# Mutations in a minibinder for a MoaD/ThiS family protein

The target was a MoaD/ThiS family protein from Marinilabiliaceae.

Target sequence: MIKVHFFAALKQYFTDSISVEYIENETVLDFIQRLAQLYPDAAEPLAKCRVAINEEFVSFSDTIQSQTEVYVIPPSSGG

Starting binder: QSVDQEFARAARRVIATYDISGDAKKALEAFIEKGMTLGQFFEYAAKNVSEATVNEIERALKPEKSGLILFRIYRNEFKKKLAAQ

Predicted starting complex, target first:
């Protein structure tokens, strides 16, 4: 499982955090696309987000590991 | 927008509680007075604040950092950009 944390305007589409299935060899880009499929109303704002893992922004080509906490950060973090 | 408000509260406590440089104080006051988001603060810092001063702010915030995960994410990006020139 992967724990996913949301900020700012994304919280209107999600709770503060959700858990989703871990998929082996899933890239960050694949992960964002999978979230958009699961939550279609959030697809447009998700497409604009950046992702952070281990307190660092990561590339869309990076692979997500099991038991990871993932932070989805919109381009305007609070206002 | 509790994360930015948490940072603003932490900044006010740092100014009031810790012995920090004038440059660190000015940066934190700019954040508070202009109502910046954390993203905006690090854009401001890239142009106006030295790495040494950002490091000082980070050290002063560690005791106050409950709920400030977003600050650390942006701080790490700031440091990477400086290392790349």
């Amino acid at each position: 499982m992967i724990k996913v944390h949301f900020f700012a305007a994304l919280k209107q589409y999600f709770t503060d955090s959700i858990s989703v299935e871990y998929i082996e060899n899933e890239t960050v880009l694949d992960f964002i696309q999978r979230l958009a499929q699961l939550y279609p109303d959030a697809a447009e704002p998700l497409a604009k987000c950046r992702v952070a893992i281990n307190e660092e922004f990561v590339s869309f080509s990076d692979t997500i590991q099991s038991q990871t906490e993932v932070y989805v950060i919109p381009p305007s973090s609070g206002g | 927008q509790s994360v930015d408000q948490e940072f603003a509260r932490a900044a006010r406590r740092v100014i009031a509680t810790y012995d920090i440089s004038g440059d660190a104080k000015k940066a934190l006051e700019a954040f508070i007075e202009k109502g910046m988001t954390l993203g905006q603060f690090f854009e401001y810092a890239a142009k106006n604040v030295s790495e040494a001063t950002v490091n000082e702010i980070e050290r002063a915030l560690k005791p106050e950092k409950s709920g400030l995960i977003l600050f650390r994410i942006y701080r790490n990006e700031f440091k990477k950009k400086l290392a790349a020139q």

All structures and rankings here came from computation, not from measurements of binding.

## Glu77Asp

Glu77Asp, in binder helix 5, ranked level with the starting design, which remained the reference. Like glutamate, the shorter aspartate formed a salt bridge with target Arg50 and lay against target Phe57, so either acid appeared to fit.

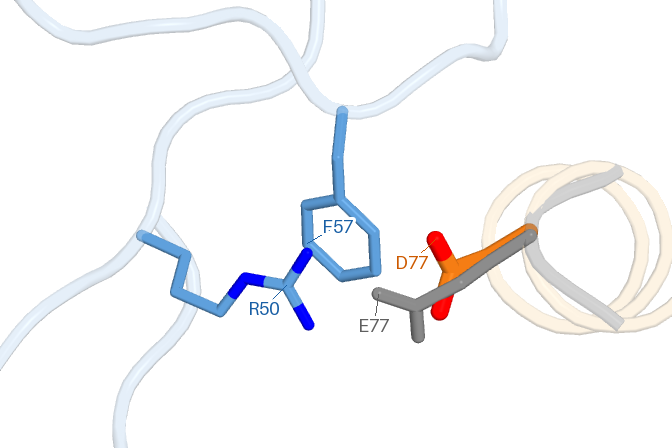
Glu77Asp beside target Arg50 and Phe57, with the old side chain gray, the new one orange and target residues blue. Throughout, dashed lines are the polar contacts of just the one model drawn; a bond that most other predictions lack is treated as absent in the text.

## Tyr74His

Tyr74His scored below the reference. Both rings, projecting from helix 5, rested on target Phe57, so the contacts did not explain the drop. The smaller, more polar histidine may have been a poorer partner for phenylalanine.

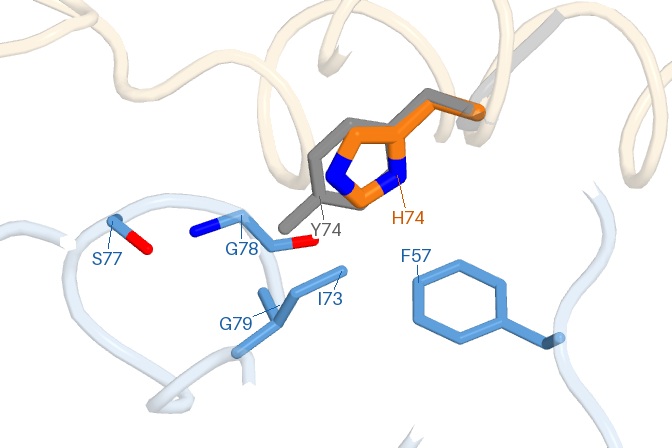
Tyr74His with target Phe57, Ile73 and Ser77.

## Ile73Gln

Ile73Gln was inferior by the score. The binder's isoleucine had nestled among target Ala52, Glu55, Phe57 and Ile73. Glutamine reached target Glu56 and hydrogen-bonded to its backbone, but lost target Ile73, as did binder Leu70. A polar amide probably suited this largely hydrophobic patch less well.

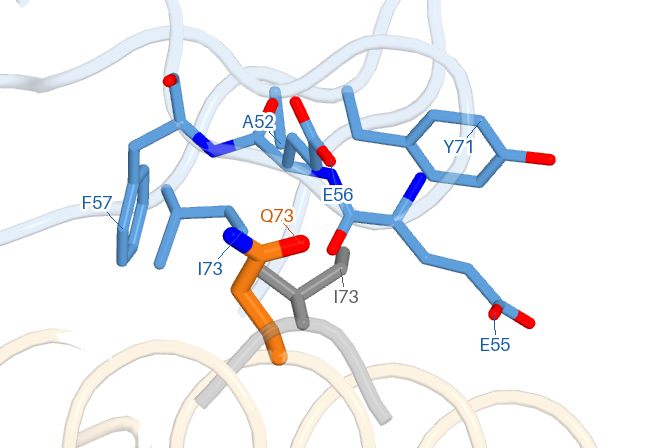
Ile73Gln among target Ala52, Glu55, Glu56, Phe57 and Ile73.

## Gln1Leu and Glu77Ser

The variant combining Gln1Leu and Glu77Ser ranked lower than the reference. Neither residue at the binder's N-terminus made a lasting target contact. Binder Ser77 gave up the salt bridge to target Arg50 and only grazed target Phe57. That loss may have mattered, but the mutations were not tested separately.

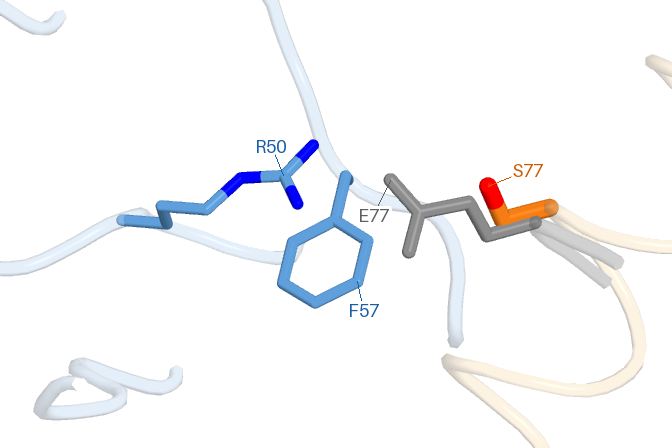
Glu77Ser near target Arg50 and Phe57.

## Ile73Lys

Ile73Lys scored far below the reference, and the binder could not be placed reliably on the target. Putting a charge against the hydrophobic side chains of target Ala52, Phe57 and Ile73 was plausibly costly.

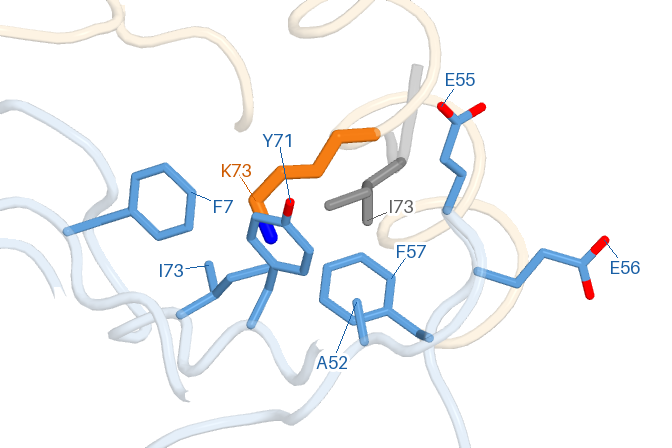
Ile73Lys laid onto the earlier pose, with target Ala52, Glu55, Phe57 and Ile73.

## Glu77Ala

With Glu77Ala, the ranking was essentially unchanged, and the reference was kept. Alanine still touched target Phe57 but could not pair with target Arg50. The salt bridge therefore seemed dispensable in this design, at least with a helix-favoring replacement.

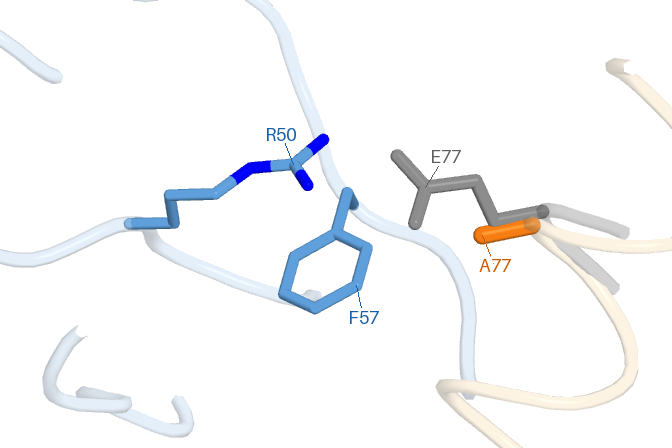
Glu77Ala with target Arg50 and Phe57.

## Ser2Tyr and Ile73Tyr

Together, Ser2Tyr and Ile73Tyr ranked far worse than the reference. No dependable binding arrangement emerged. Binder Ser2 had lacked steady target contacts, whereas binder Ile73 had been closely packed, making the bulky ring at position 73 the likelier, though unproven, cause.

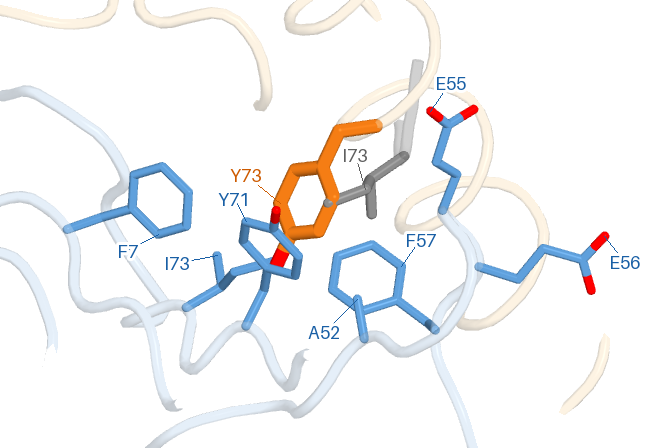
Ile73Tyr laid onto the earlier pose, with target Ala52, Glu55, Phe57 and Ile73.

## Ile73Trp

Ile73Trp ranked lower than the reference. Its placement on the target was uncertain, so its contacts could not be trusted. Tryptophan is hydrophobic but much larger than isoleucine, suggesting that the patch around target Ala52 selected for shape as well as chemistry.

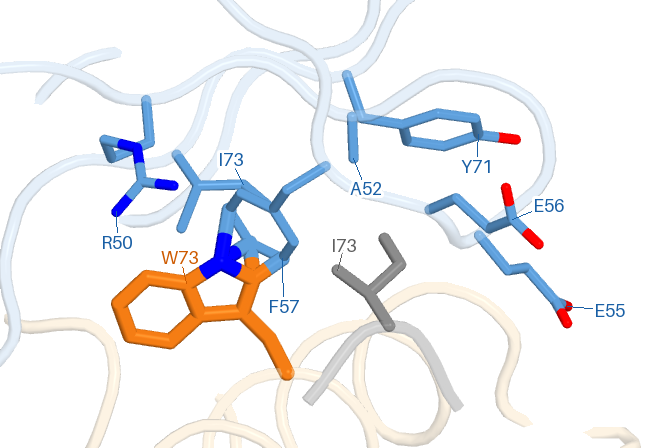
Ile73Trp with target Ala52, Glu55, Phe57 and Ile73.

## Leu70Tyr and Glu77Tyr

Leu70Tyr with Glu77Tyr scored about the same as the reference and was not carried forward. Binder position 70, in helix 5, switched from target Ile73 to target Phe7. Binder Tyr77 stayed against target Phe57 without the salt bridge. Both rings seemed tolerated, although opposing effects could have cancelled.

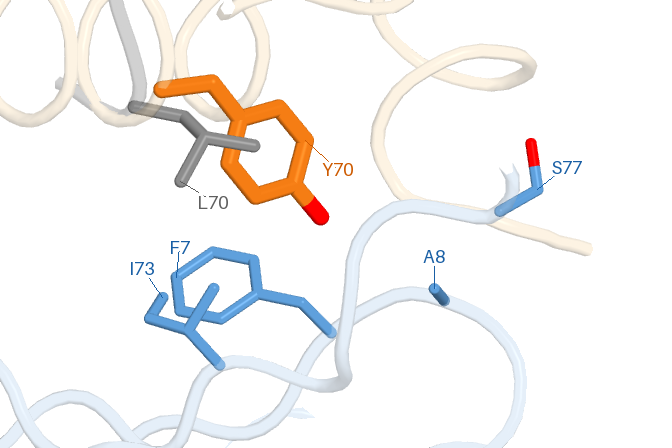
Leu70Tyr with target Phe7, Ala8 and Ile73.

## Leu70Ile and Tyr74Trp

The variant carrying Leu70Ile and Tyr74Trp ranked far higher and became the reference. Binder Ile70 met target Phe7, where leucine had met target Ile73. Binder Trp74 kept tyrosine's contact with target Phe57 and extended to target Ile73 and Ser76.

The binder also shifted: its Gln1 formed a backbone hydrogen bond with target Ala9, and its Val3 moved from target Phe7 to Ser76. This repositioning may have contributed, but the comparison could not divide the credit between the mutations.

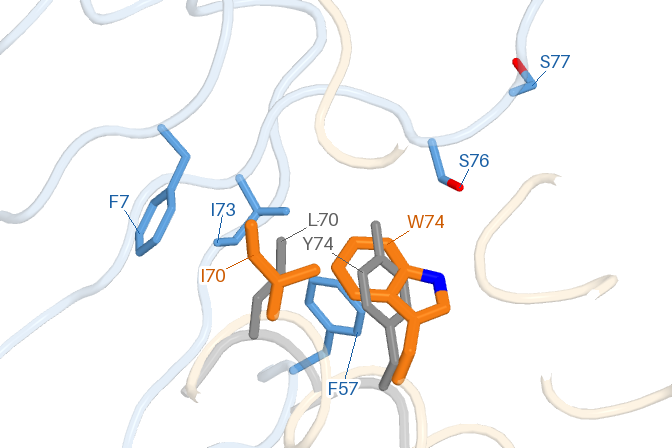
Leu70Ile and Tyr74Trp with target Phe7, Phe57, Ile73 and Ser76.

## Asp4Ser and Lys80Arg

Asp4Ser plus Lys80Arg was markedly inferior by the score. In binder helix 1, Asp4 had hydrogen-bonded to target Ser76, whereas serine merely brushed target Gly79. In helix 5, Lys80 had formed a salt bridge with target Glu56, but arginine found no steady partner despite its matching charge. The binder moved and lost its hydrogen bonds to target Ala8 and Ala9. Either mutation could have been responsible.

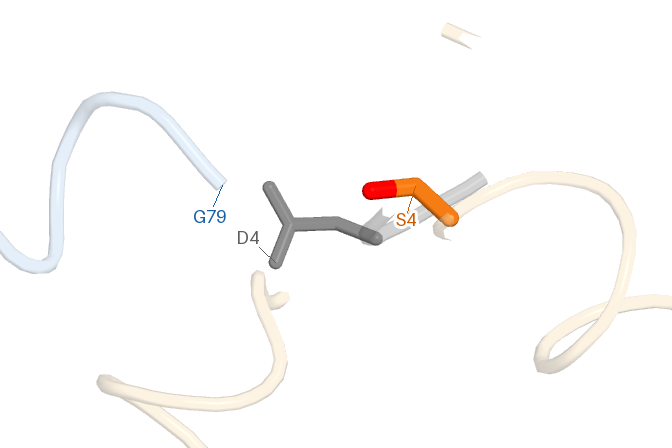
Asp4Ser near target Gly79, with the old binder laid onto the new pose.

## Glu6Lys

Glu6Lys ranked much worse than the reference. From helix 1, the glutamate had made a salt bridge with target Lys11 and a hydrogen bond to the backbone of target Ala8. Lysine kept neither, and binder Gln1 and Val3 lost contacts too. Reversing the charge near target Lys11 probably loosened this end of the binder.

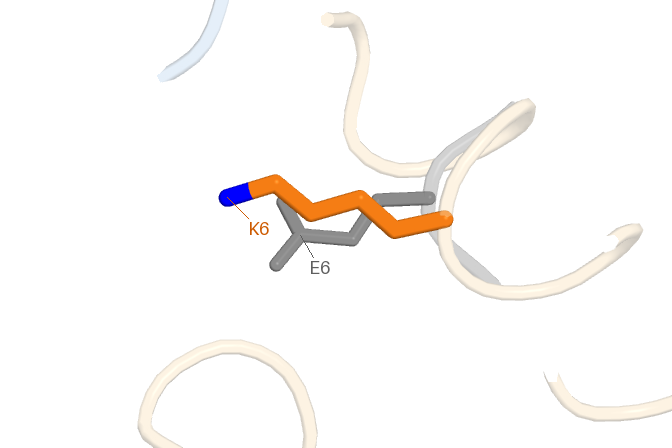
Glu6Lys, with the old binder laid onto the new pose and no target residue close enough to draw.

## Asp4Glu

Asp4Glu scored below the reference. Glutamate preserved the hydrogen bond to target Ser76 and added one to the backbone of target Ser77. However, binder Val3 left target Ser76, and binder Ile73 left target Ile73. The longer acid may have gained its bond at the expense of packing elsewhere.

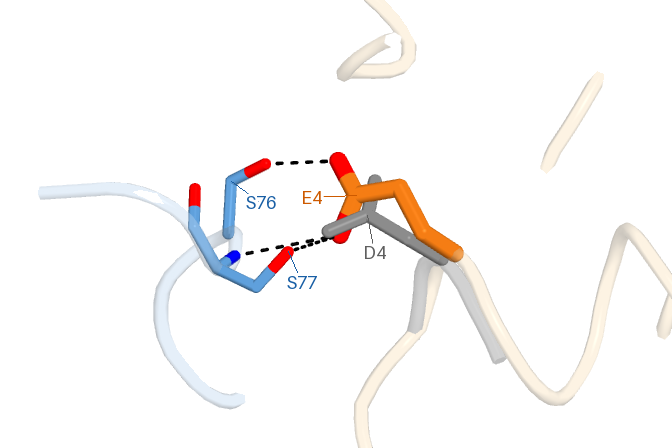
Asp4Glu with target Ser76 and Ser77.

## Ile70Val and Arg72Phe

Combined, Ile70Val and Arg72Phe ranked far lower than the reference. Valine still touched target Phe7. Phenylalanine lay against target Glu55 but could not reproduce arginine's salt bridge, and the bridge between binder Glu77 and target Arg50 also disappeared. Lost charge pairing was a plausible cause, though the smaller valine could have contributed.

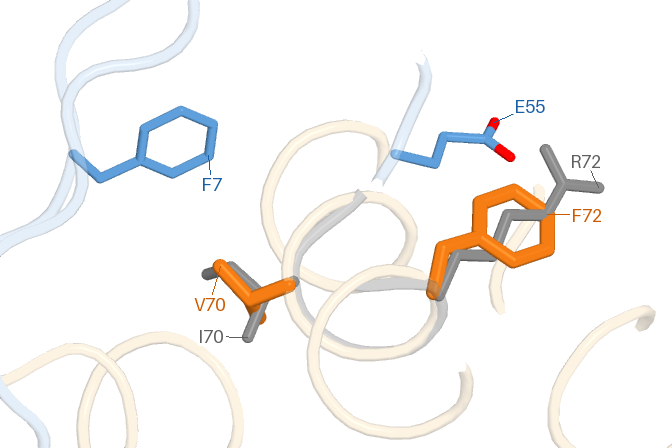
Ile70Val and Arg72Phe with target Phe7 and Glu55.

## Glu77Ile

Glu77Ile scored far below the reference. Isoleucine retained target Phe57 but lost the salt bridge to target Arg50, while binder Gln1, Asp4 and Lys80 each lost a packing contact. Alanine had shed that bridge without penalty in the starting design. The bridge may have mattered more after the binder shifted, or the β-branched isoleucine may have fitted poorly here.

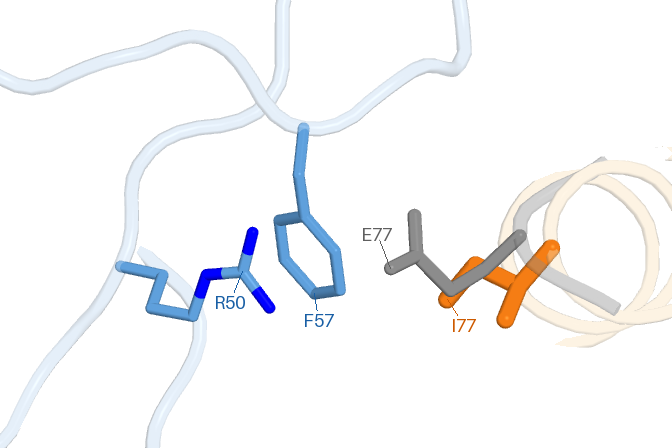
Glu77Ile beside target Arg50 and Phe57.

## Trp74Tyr

Trp74Tyr was superior by the score and became the reference. The restored tyrosine kept target Phe57 but gave up tryptophan's contacts with target Ile73 and Ser76. Binder Ser2 gained a contact with target Ser77, while binder Val3 left target Ser76. The smaller ring may have let the binder's N-terminus settle more favorably.

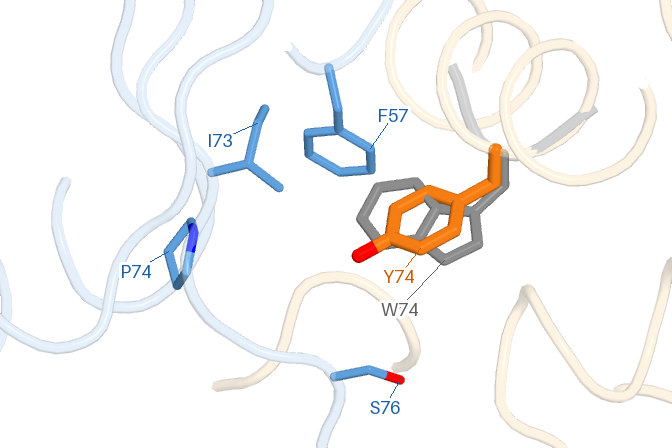
Trp74Tyr with target Phe57, Ile73, Pro74 and Ser76.

## What the predictions favored

Best design overall: QSVDQEFARAARRVIATYDISGDAKKALEAFIEKGMTLGQFFEYAAKNVSEATVNEIERALKPEKSGLIIFRIYRNEFKKKLAAQ

This design had a confidently predicted interface and ranked far higher than the start. Its only remaining mutation was Leu70Ile, which therefore accounted for the net gain.

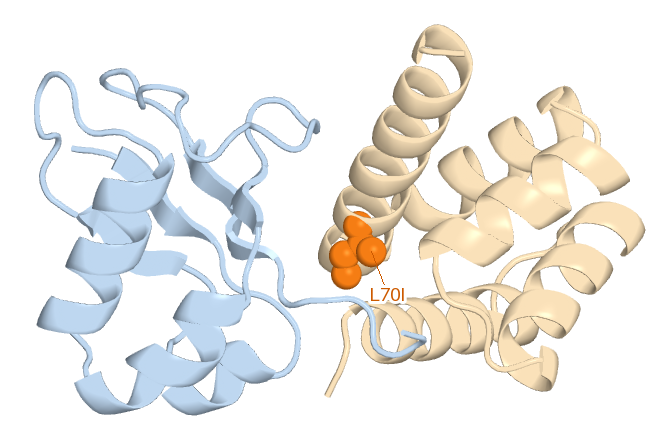
The final complex, with the target pale blue, the binder pale orange and the side chain differing from the start as orange spheres.

The predictions favored a hydrophobic center on binder helix 5: Ile70 alongside Ile69 against target Phe7, Ile73 on the patch formed by target Ala52, Phe57 and Ile73, and Tyr74 against target Phe57. They disfavored polar, charged or bulky aromatic replacements at binder position 73, and preferred tyrosine to histidine or tryptophan at position 74.

Around that center, the predictions favored keeping the polar partners. In helix 1, binder Glu6 paired with target Lys11, and a short acid, Asp4, hydrogen-bonded to target Ser76. Charge reversal at the former and lengthening at the latter were both disfavored. Binder Arg72 and Lys80 paired with target Glu55 and Glu56, respectively, though each was tested only in a double mutant. Binder position 77 tolerated aspartate or alanine in the starting design, but once the binder had shifted, glutamate facing target Arg50 was strongly preferred to isoleucine.